The target was molt-inhibiting hormone.

Target sequence: MVNQVAQCFTVRRVWLVVVVGLLVHQTTARYVFEECPGVMGNRALHGKVTRVCEDCYNVFRDTDVLAGCRKGCFSSEMFKLCLLAMERVEEFPDFKRWIGILNAGR

Starting minibinder sequence: SPLLEALAELRQTLREEMPAHSKAPEIVYQLIRRHALAAPPEQEGITVRKIEIAIAIVEIPDFNQ

Predicted structure:
């Protein structure tokens, strides 16, 4: 059995908290990248498309609308419908390009 | 009227281009219709043009072309 008497140096507790915090942060960052592989260096674009879906949710008050809007890194027909509902559908060609960037060209 | 014709075309385009099993396109259509019919009559030409642009954009093929 590992001897836990190697105590408890306050420094070791701080190291463990830092390491756990870094691991949690790393897994959260990986999750966002896996959904939107082109997000690195493009977080402003991710913010813009996220805001569209949030504003759309405020119009419909329906979590299925929000989930559909975000689906496939925003590459969804629901995203286009959200712009249409907000009278912003003219902006879709720009958003389509930005969503393509966030999807790493998919 | 040109407005009602544009609205009817938008509704049909949404039915053709969007998933048939979703209710969201019809809900969006009803919101647009309600807003367009509430607009002042002097803005009808602008409203019709906005609907025509919306139809064209809905017809654009989306991702994975």
């Amino acid at each position: 059995m590992v001897n836990q008497v190697a105590q408890c140096f306050t420094v070791r507790r701080v190291w463990l908290v830092v390491v756990v915090g870094l691991l949690v942060h790393q897994t959260t960052a990986r999750y966002v990248f896996e959904e939107c592989p082109g997000v690195m260096g493009n977080r402003a674009l991710h913010g813009k498309v996220t805001r569209v879906c949030e504003d759309c949710y405020n119009v419909f008050r329906d979590t299925d609308v929000l989930a559909g809007c975000r689906k496939g890194c925003f590459s969804s027909e629901m995203f286009k419908l959200c712009l249409l509902a907000m009278e912003r559908v003219e902006e879709f060609p720009d958003f389509k390009r930005w969503i393509g960037i966030l999807n790493a060209g998919r | 009227s040109p407005l009602l014709e544009a609205l009817a075309e938008l509704r049909q385009t949404l039915r053709e281009e969007m998933p048939a099993h979703s209710k969201a396109p019809e809900i969006v259509y009803q919101l647009i219709r309600r807003h367009a019919l509430a607009a002042p009559p002097e803005q009808e030409g602008i409203t019709v043009r906005k609907i025509e642009i919306a139809i064209a954009i809905v017809e654009i093929p989306d991702f994975n072309q």

All structures and outcomes described here were predicted by a model, and none was tested experimentally.

The first variant, K50R+F63T, was a poorer predicted binder than the starting design. Binder Lys50, in helix 3, had only grazed target Glu87, whereas Phe63, in the binder's C-terminal loop, had rested against target Ser75, Phe92, Lys96 and Ile99. The variant could not be placed reliably. Removal of the aromatic ring seemed the likelier cause, although the substitutions were not tested separately.

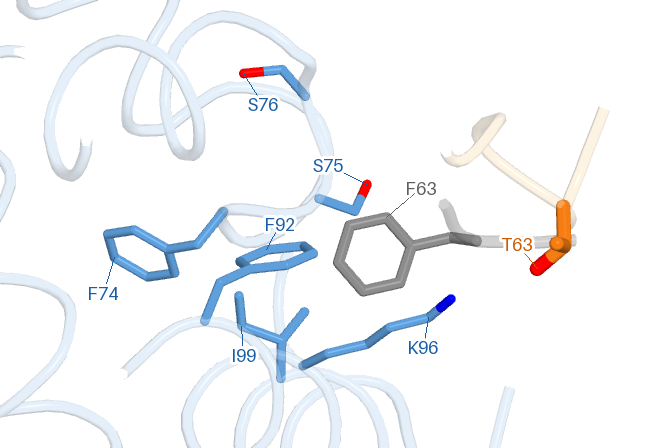
F63T, with the old side chain in gray, the new one in orange, and target residues including Ser75, Phe92, Lys96 and Ile99 in blue. In every panel, a dashed line is a polar contact in that particular model; the text counts only contacts that most of the models share.

A56K, in helix 3, gave a predicted loss. Binder Ala56 had made no consistent contact with the target, and the lysine variant had no dependable binding position, so the contacts left this result unexplained.

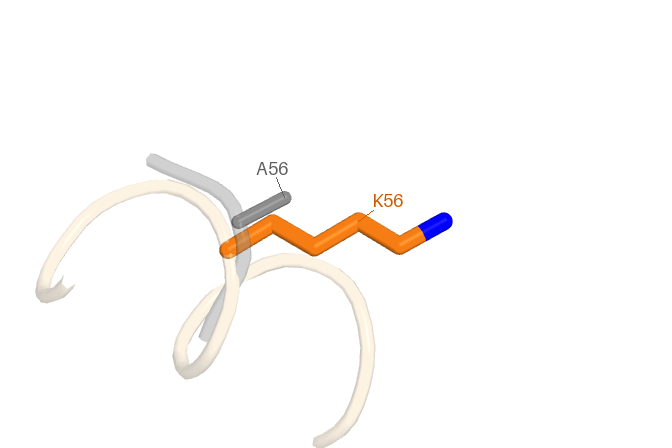
A56K, with no target residue near enough to be drawn.

L14Y+I60F was far less likely to bind, by the model. In the binder, Leu14 of helix 1 had lain against target Leu84, and Ile60 of the C-terminal loop had hydrogen-bonded through its backbone to target Lys80. Either larger aromatic side chain may have fitted badly, but the modelled complex was too uncertain to show which.

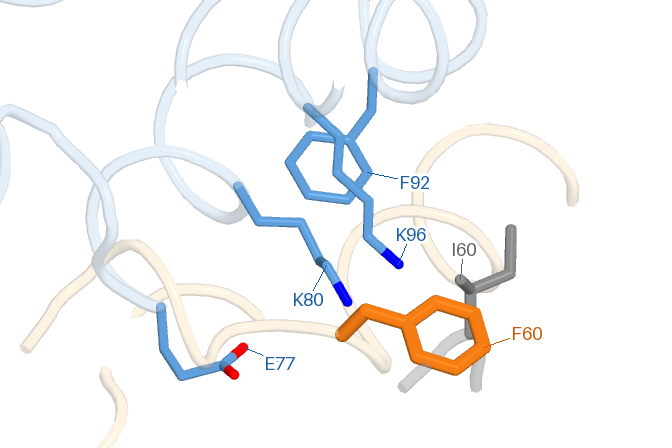
I60F superimposed on the earlier design's pose, near target Glu77, Lys80, Phe92 and Lys96.

H35P+V58L produced a large predicted loss. Binder His35, in helix 2, had brushed target Glu87, while the backbone of Val58, in helix 3, had hydrogen-bonded to target Lys80. No reliable complex emerged. Proline lacks a backbone amide hydrogen and may have disrupted helix 2, although the leucine could also have contributed.

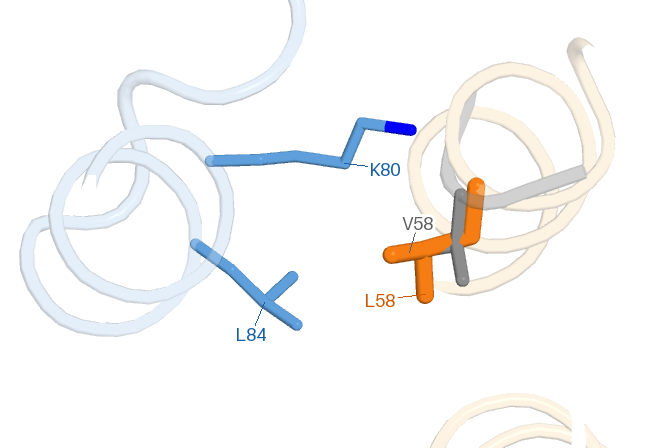
V58L overlaid on the earlier design's pose, beside target Lys80 and Leu84.

A24F, in helix 2, made a far better predicted binder than the starting design. Binder Ala24 had reached only target Met78, but the phenylalanine also met target Phe60, Asp62 and Val65. The ring probably covered a largely hydrophobic patch that a methyl group was too small to fill. This variant became the best design so far, and Phe24 was carried forward.

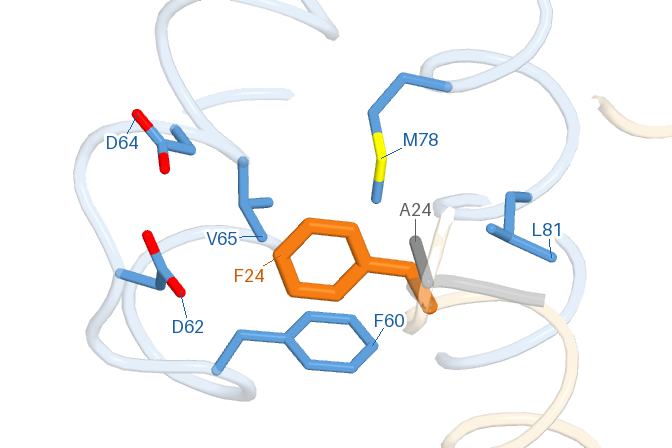
A24F among target Phe60, Asp62, Val65, Met78 and Leu81.

With V28Q, the model found binding much less likely. Binder Val28, one helical turn beyond Phe24, had sat among target Phe60, Leu81, Leu84 and Ala85. The variant had no convincing placement, plausibly because these nonpolar side chains offered a longer, polar glutamine no hydrogen bonds to replace those it would lose with water.

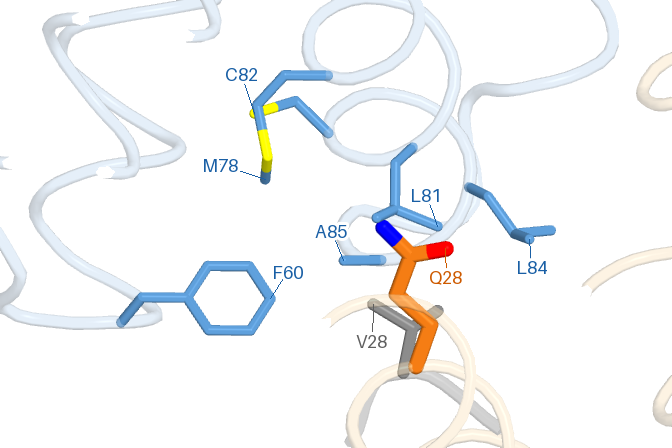
V28Q superimposed on the earlier design's pose, among target Phe60, Leu81, Leu84 and Ala85.

P61Y, in the C-terminal loop, caused a large predicted loss. The backbone of binder Pro61 had hydrogen-bonded to target Lys96, and no trustworthy contacts could be assigned after the substitution. Proline's rigidity may have held the loop in a suitable shape, or tyrosine may have been too bulky.

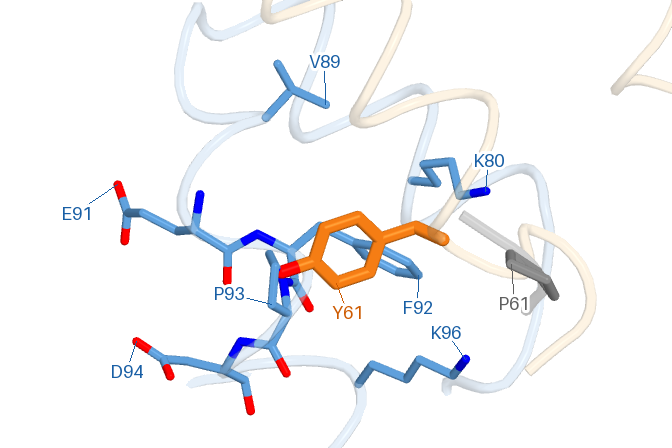
P61Y overlaid on the earlier design's pose, near target Phe92, Pro93 and Lys96.

I57T, in helix 3, left predicted binding about the same and was not retained. Binder Ile57 had touched target Val89, Glu90 and Phe92, and threonine kept the contacts with Val89 and Phe92. Its similar branched shape apparently preserved enough packing despite the added hydroxyl.

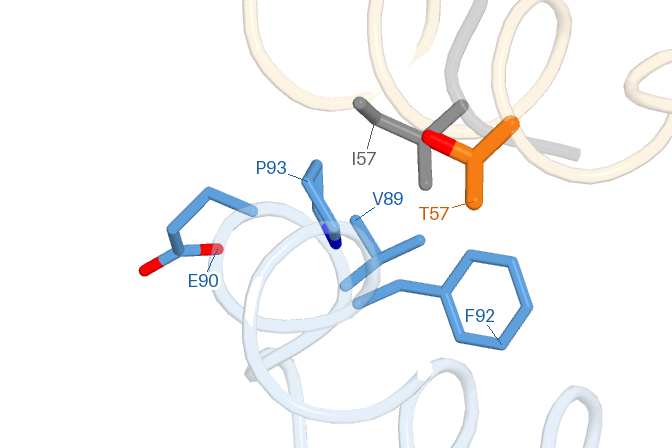
I57T beside target Val89, Glu90, Phe92 and Pro93.

I27W yielded a much poorer predicted binder. Binder Ile27, in helix 2, had leaned on target Phe60, whereas the tryptophan variant could not be positioned with confidence. The broad, rigid indole may have crowded a region where binder Phe24 already lay.

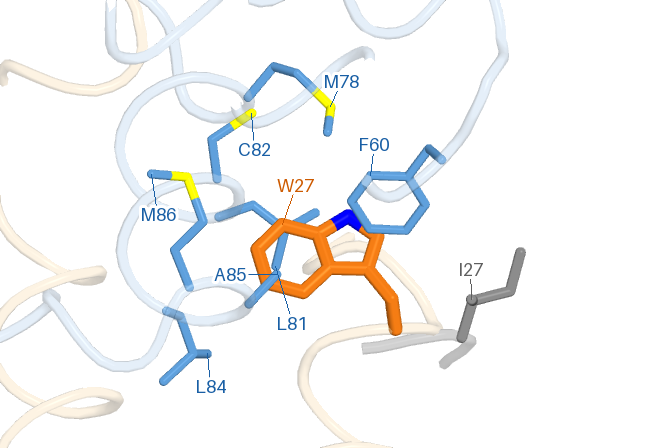
I27W superimposed on the earlier design's pose, with target Phe60, Met78, Leu81 and Ala85.

A54V made the design far less likely to bind, by the model. Binder Ala54, in helix 3, had made only glancing contact with target Leu84 and Val89, and the variant's placement was uncertain. There may have been too little room for a branched side chain, and valine also favors helices less than alanine does.

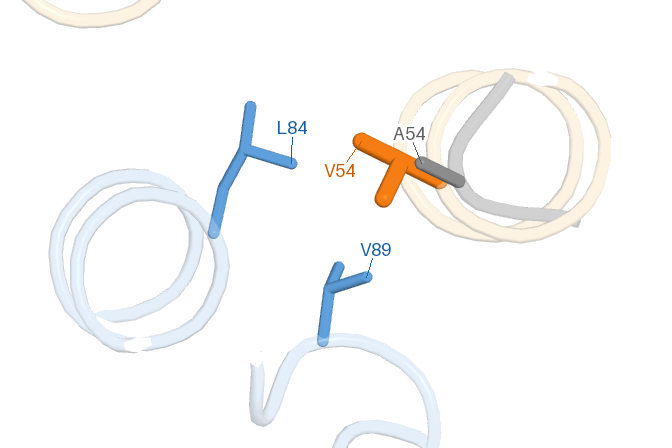
A54V overlaid on the earlier design's pose, next to target Leu84 and Val89.

I60D brought a large predicted gain. Aspartate kept the loop's backbone hydrogen bond to target Lys80, added packing against target Phe92 and Lys96, and formed a salt bridge with Lys96. Pairing a carboxylate with this lysine probably helped anchor the loop. Elsewhere, binder Ile53, Ala54 and Ile57 gained contacts with target Val89, Leu84 and Lys80, respectively, while binder Leu14 parted from target Leu84 and Ile57 from target Glu90. Asp60 joined Phe24 in the best design so far.

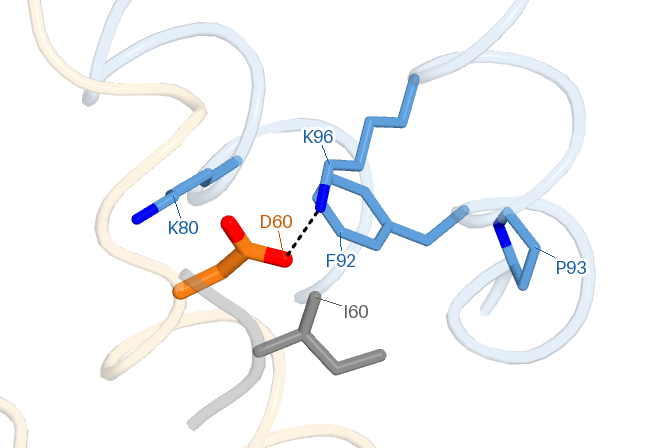
I60D with target Lys80, Phe92, Pro93 and Lys96.

P25A+L31R, both in helix 2, gave a better predicted binder. Binder Ala25 touched target Leu81 as proline had, and may have suited the helix better. Binder Leu31 had scarcely reached target Ala85, whereas arginine lay against target Phe60 and Ala85 and hydrogen-bonded to the Ala85 backbone. Nearby, binder His21 gained contacts with target Glu77 and Met78, although binder Lys23 lost its salt bridge to target Asp62. Neither substitution could be credited alone, and both were carried forward.

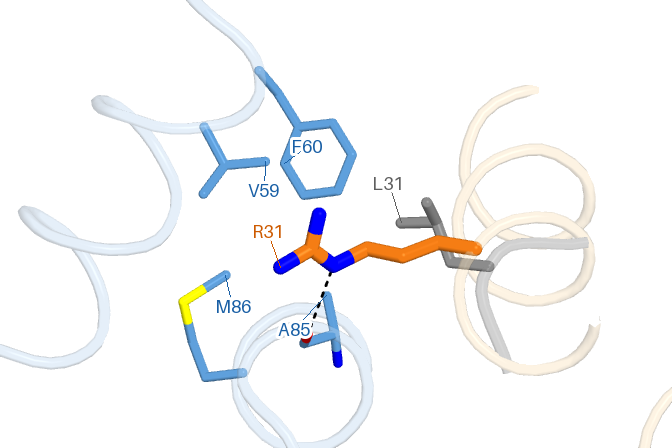
L31R near target Val59, Phe60, Ala85 and Met86.

I32N+D60V was less likely to bind, by the model. Binder Asn32, in helix 2, retained isoleucine's contact with target Leu84 and added a hydrogen bond to its backbone. Binder Val60 kept the backbone bond to target Lys80 but lost the salt bridge with target Lys96. The missing charge offered an explanation consistent with I60D, though placing a polar amide against leucine may also have carried a cost.

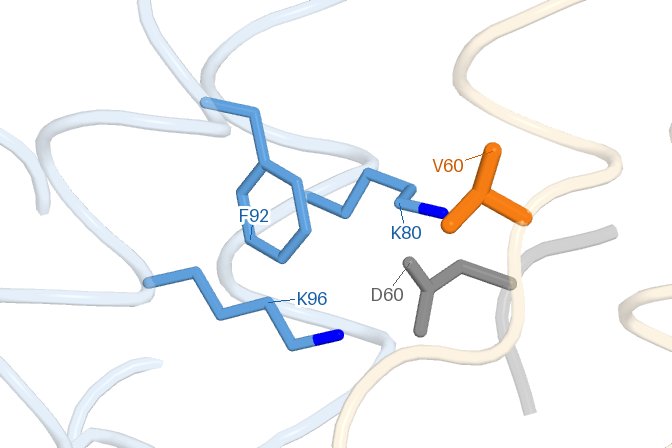
D60V beside target Lys80, Phe92 and Lys96.

H35N made no appreciable difference to the prediction and was set aside. Binder His35 had by now both packed against and hydrogen-bonded to target Glu87. Asparagine kept only the hydrogen bond, suggesting that a smaller polar side chain sufficed at this point on helix 2.

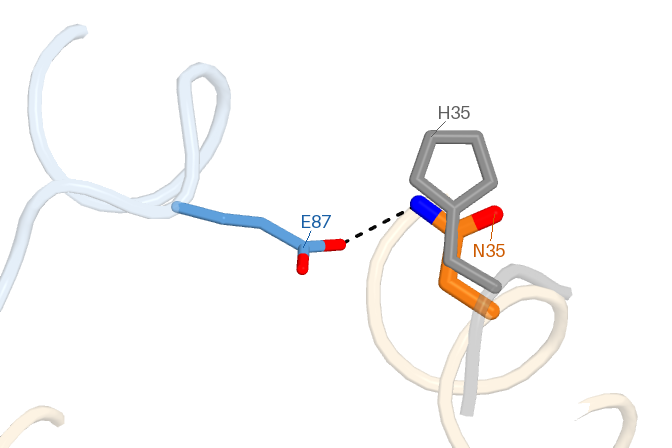
H35N next to target Glu87.

The R31I variant was about as likely to bind as the best design so far, by the model. Isoleucine still touched target Phe60 but gave up the packing and hydrogen bond at target Ala85. That bond therefore appeared dispensable, which cautioned against attributing the gain from P25A+L31R to it. The binder kept Arg31.

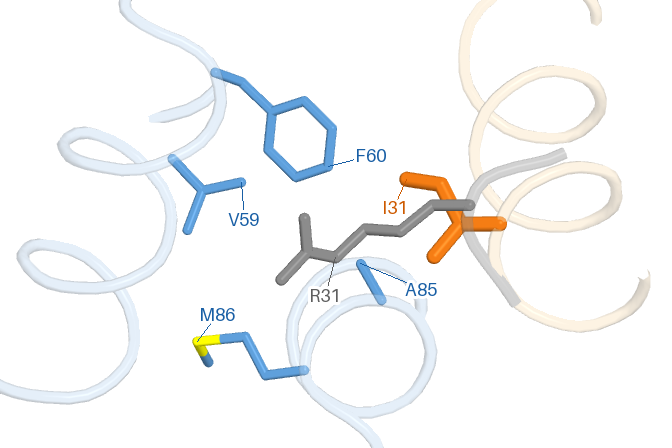
R31I with target Val59, Phe60, Ala85 and Met86.

D62L, in the C-terminal loop, brought neither a predicted gain nor a loss and was not adopted. Binder Asp62 had formed a backbone hydrogen bond to target Lys80 and a salt bridge with target Lys96, while leucine made no lasting contact. Binder Asp60 also paired with Lys96, which may have made the neighboring carboxylate redundant.

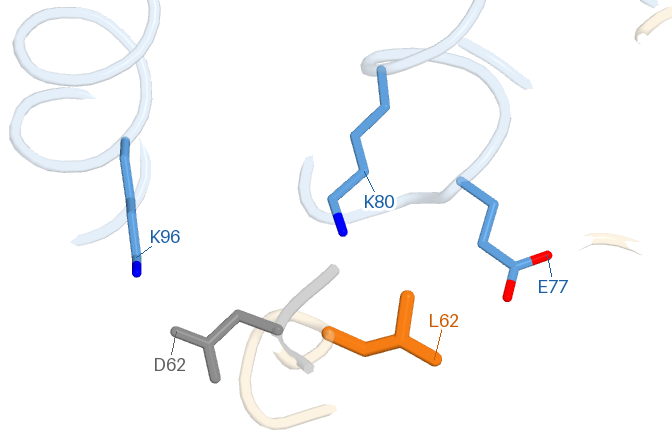
D62L near target Glu77, Lys80 and Lys96.

After I53F, predicted binding was essentially unchanged. Binder Ile53, in helix 3, had touched target Val89, and phenylalanine extended to target Glu90 and Pro93 as well. This additional surface may have been too exposed to reward a larger hydrophobic group, and isoleucine stayed.

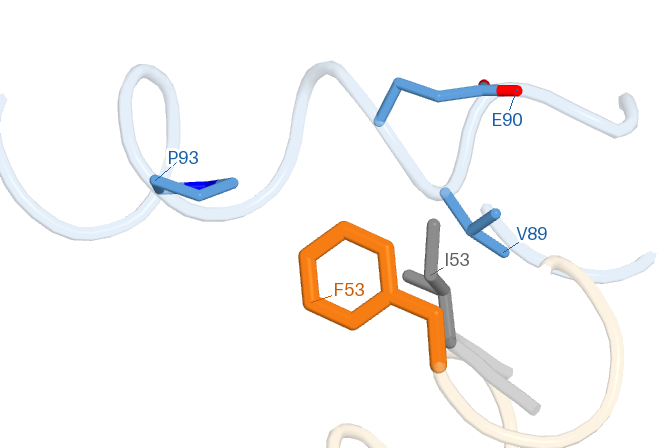
I53F beside target Val89, Glu90 and Pro93.

I27R was a comparable predicted binder and was not carried forward. Arginine preserved the packing against target Phe60 and added a hydrogen bond to its backbone, while binder Arg31 lost contact with that residue. Unlike tryptophan at the same position, arginine was presumably slender and flexible enough to fit.

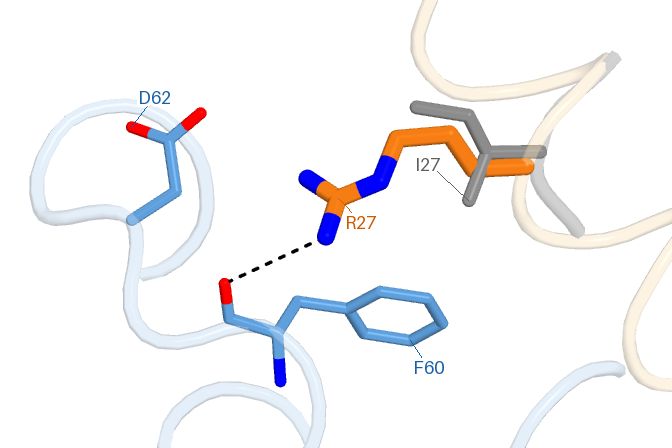
I27R with target Phe60 and Asp62.

The best design overall was A24F+P25A+L31R+I60D, a far better predicted binder than the starting design, with a confidently modelled interface.

Final sequence: SPLLEALAELRQTLREEMPAHSKFAEIVYQRIRRHALAAPPEQEGITVRKIEIAIAIVEDPDFNQ

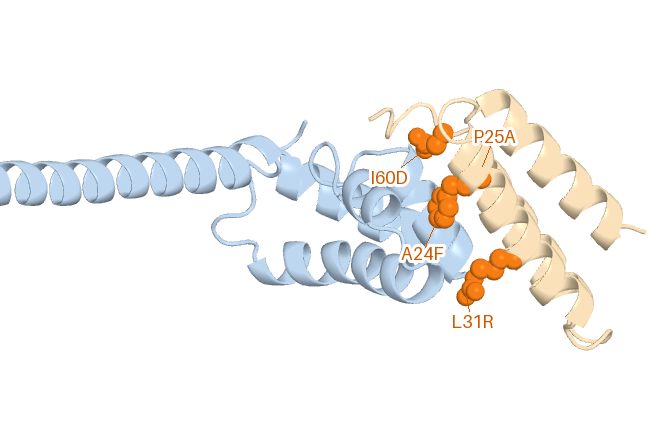
The whole final complex, with the target in pale blue, the binder in pale orange and the side chains that differ from the start as orange spheres.

Taken together, the predictions favored a binder whose helix 2 covered the hydrophobic surface of target Phe60, Val65, Met78, Leu81, Leu84 and Ala85. This called for an aromatic ring at binder position 24 and a compact nonpolar residue at 28, with Ala25 and Arg31 supported only as a pair. On helix 3, the preferred arrangement was a small residue at 54, facing target Leu84, and a branched one at 57, against target Val89 and Phe92. In the binder's C-terminal loop, the model favored an acidic side chain at 60 to pair with target Lys96, proline at 61 and probably phenylalanine at 63, against target Phe92 and Ile99.

Binder positions 31, 35, 53 and 62 tolerated Ile, Asn, Phe and Leu, respectively, and position 27 accepted either isoleucine or arginine. The predictions argued against tryptophan at 27, glutamine at 28, valine at 54, lysine at 56 and tyrosine at 61. Proline at 35 and loss of the ring at 63 also appeared unfavorable, although each was examined only alongside another substitution.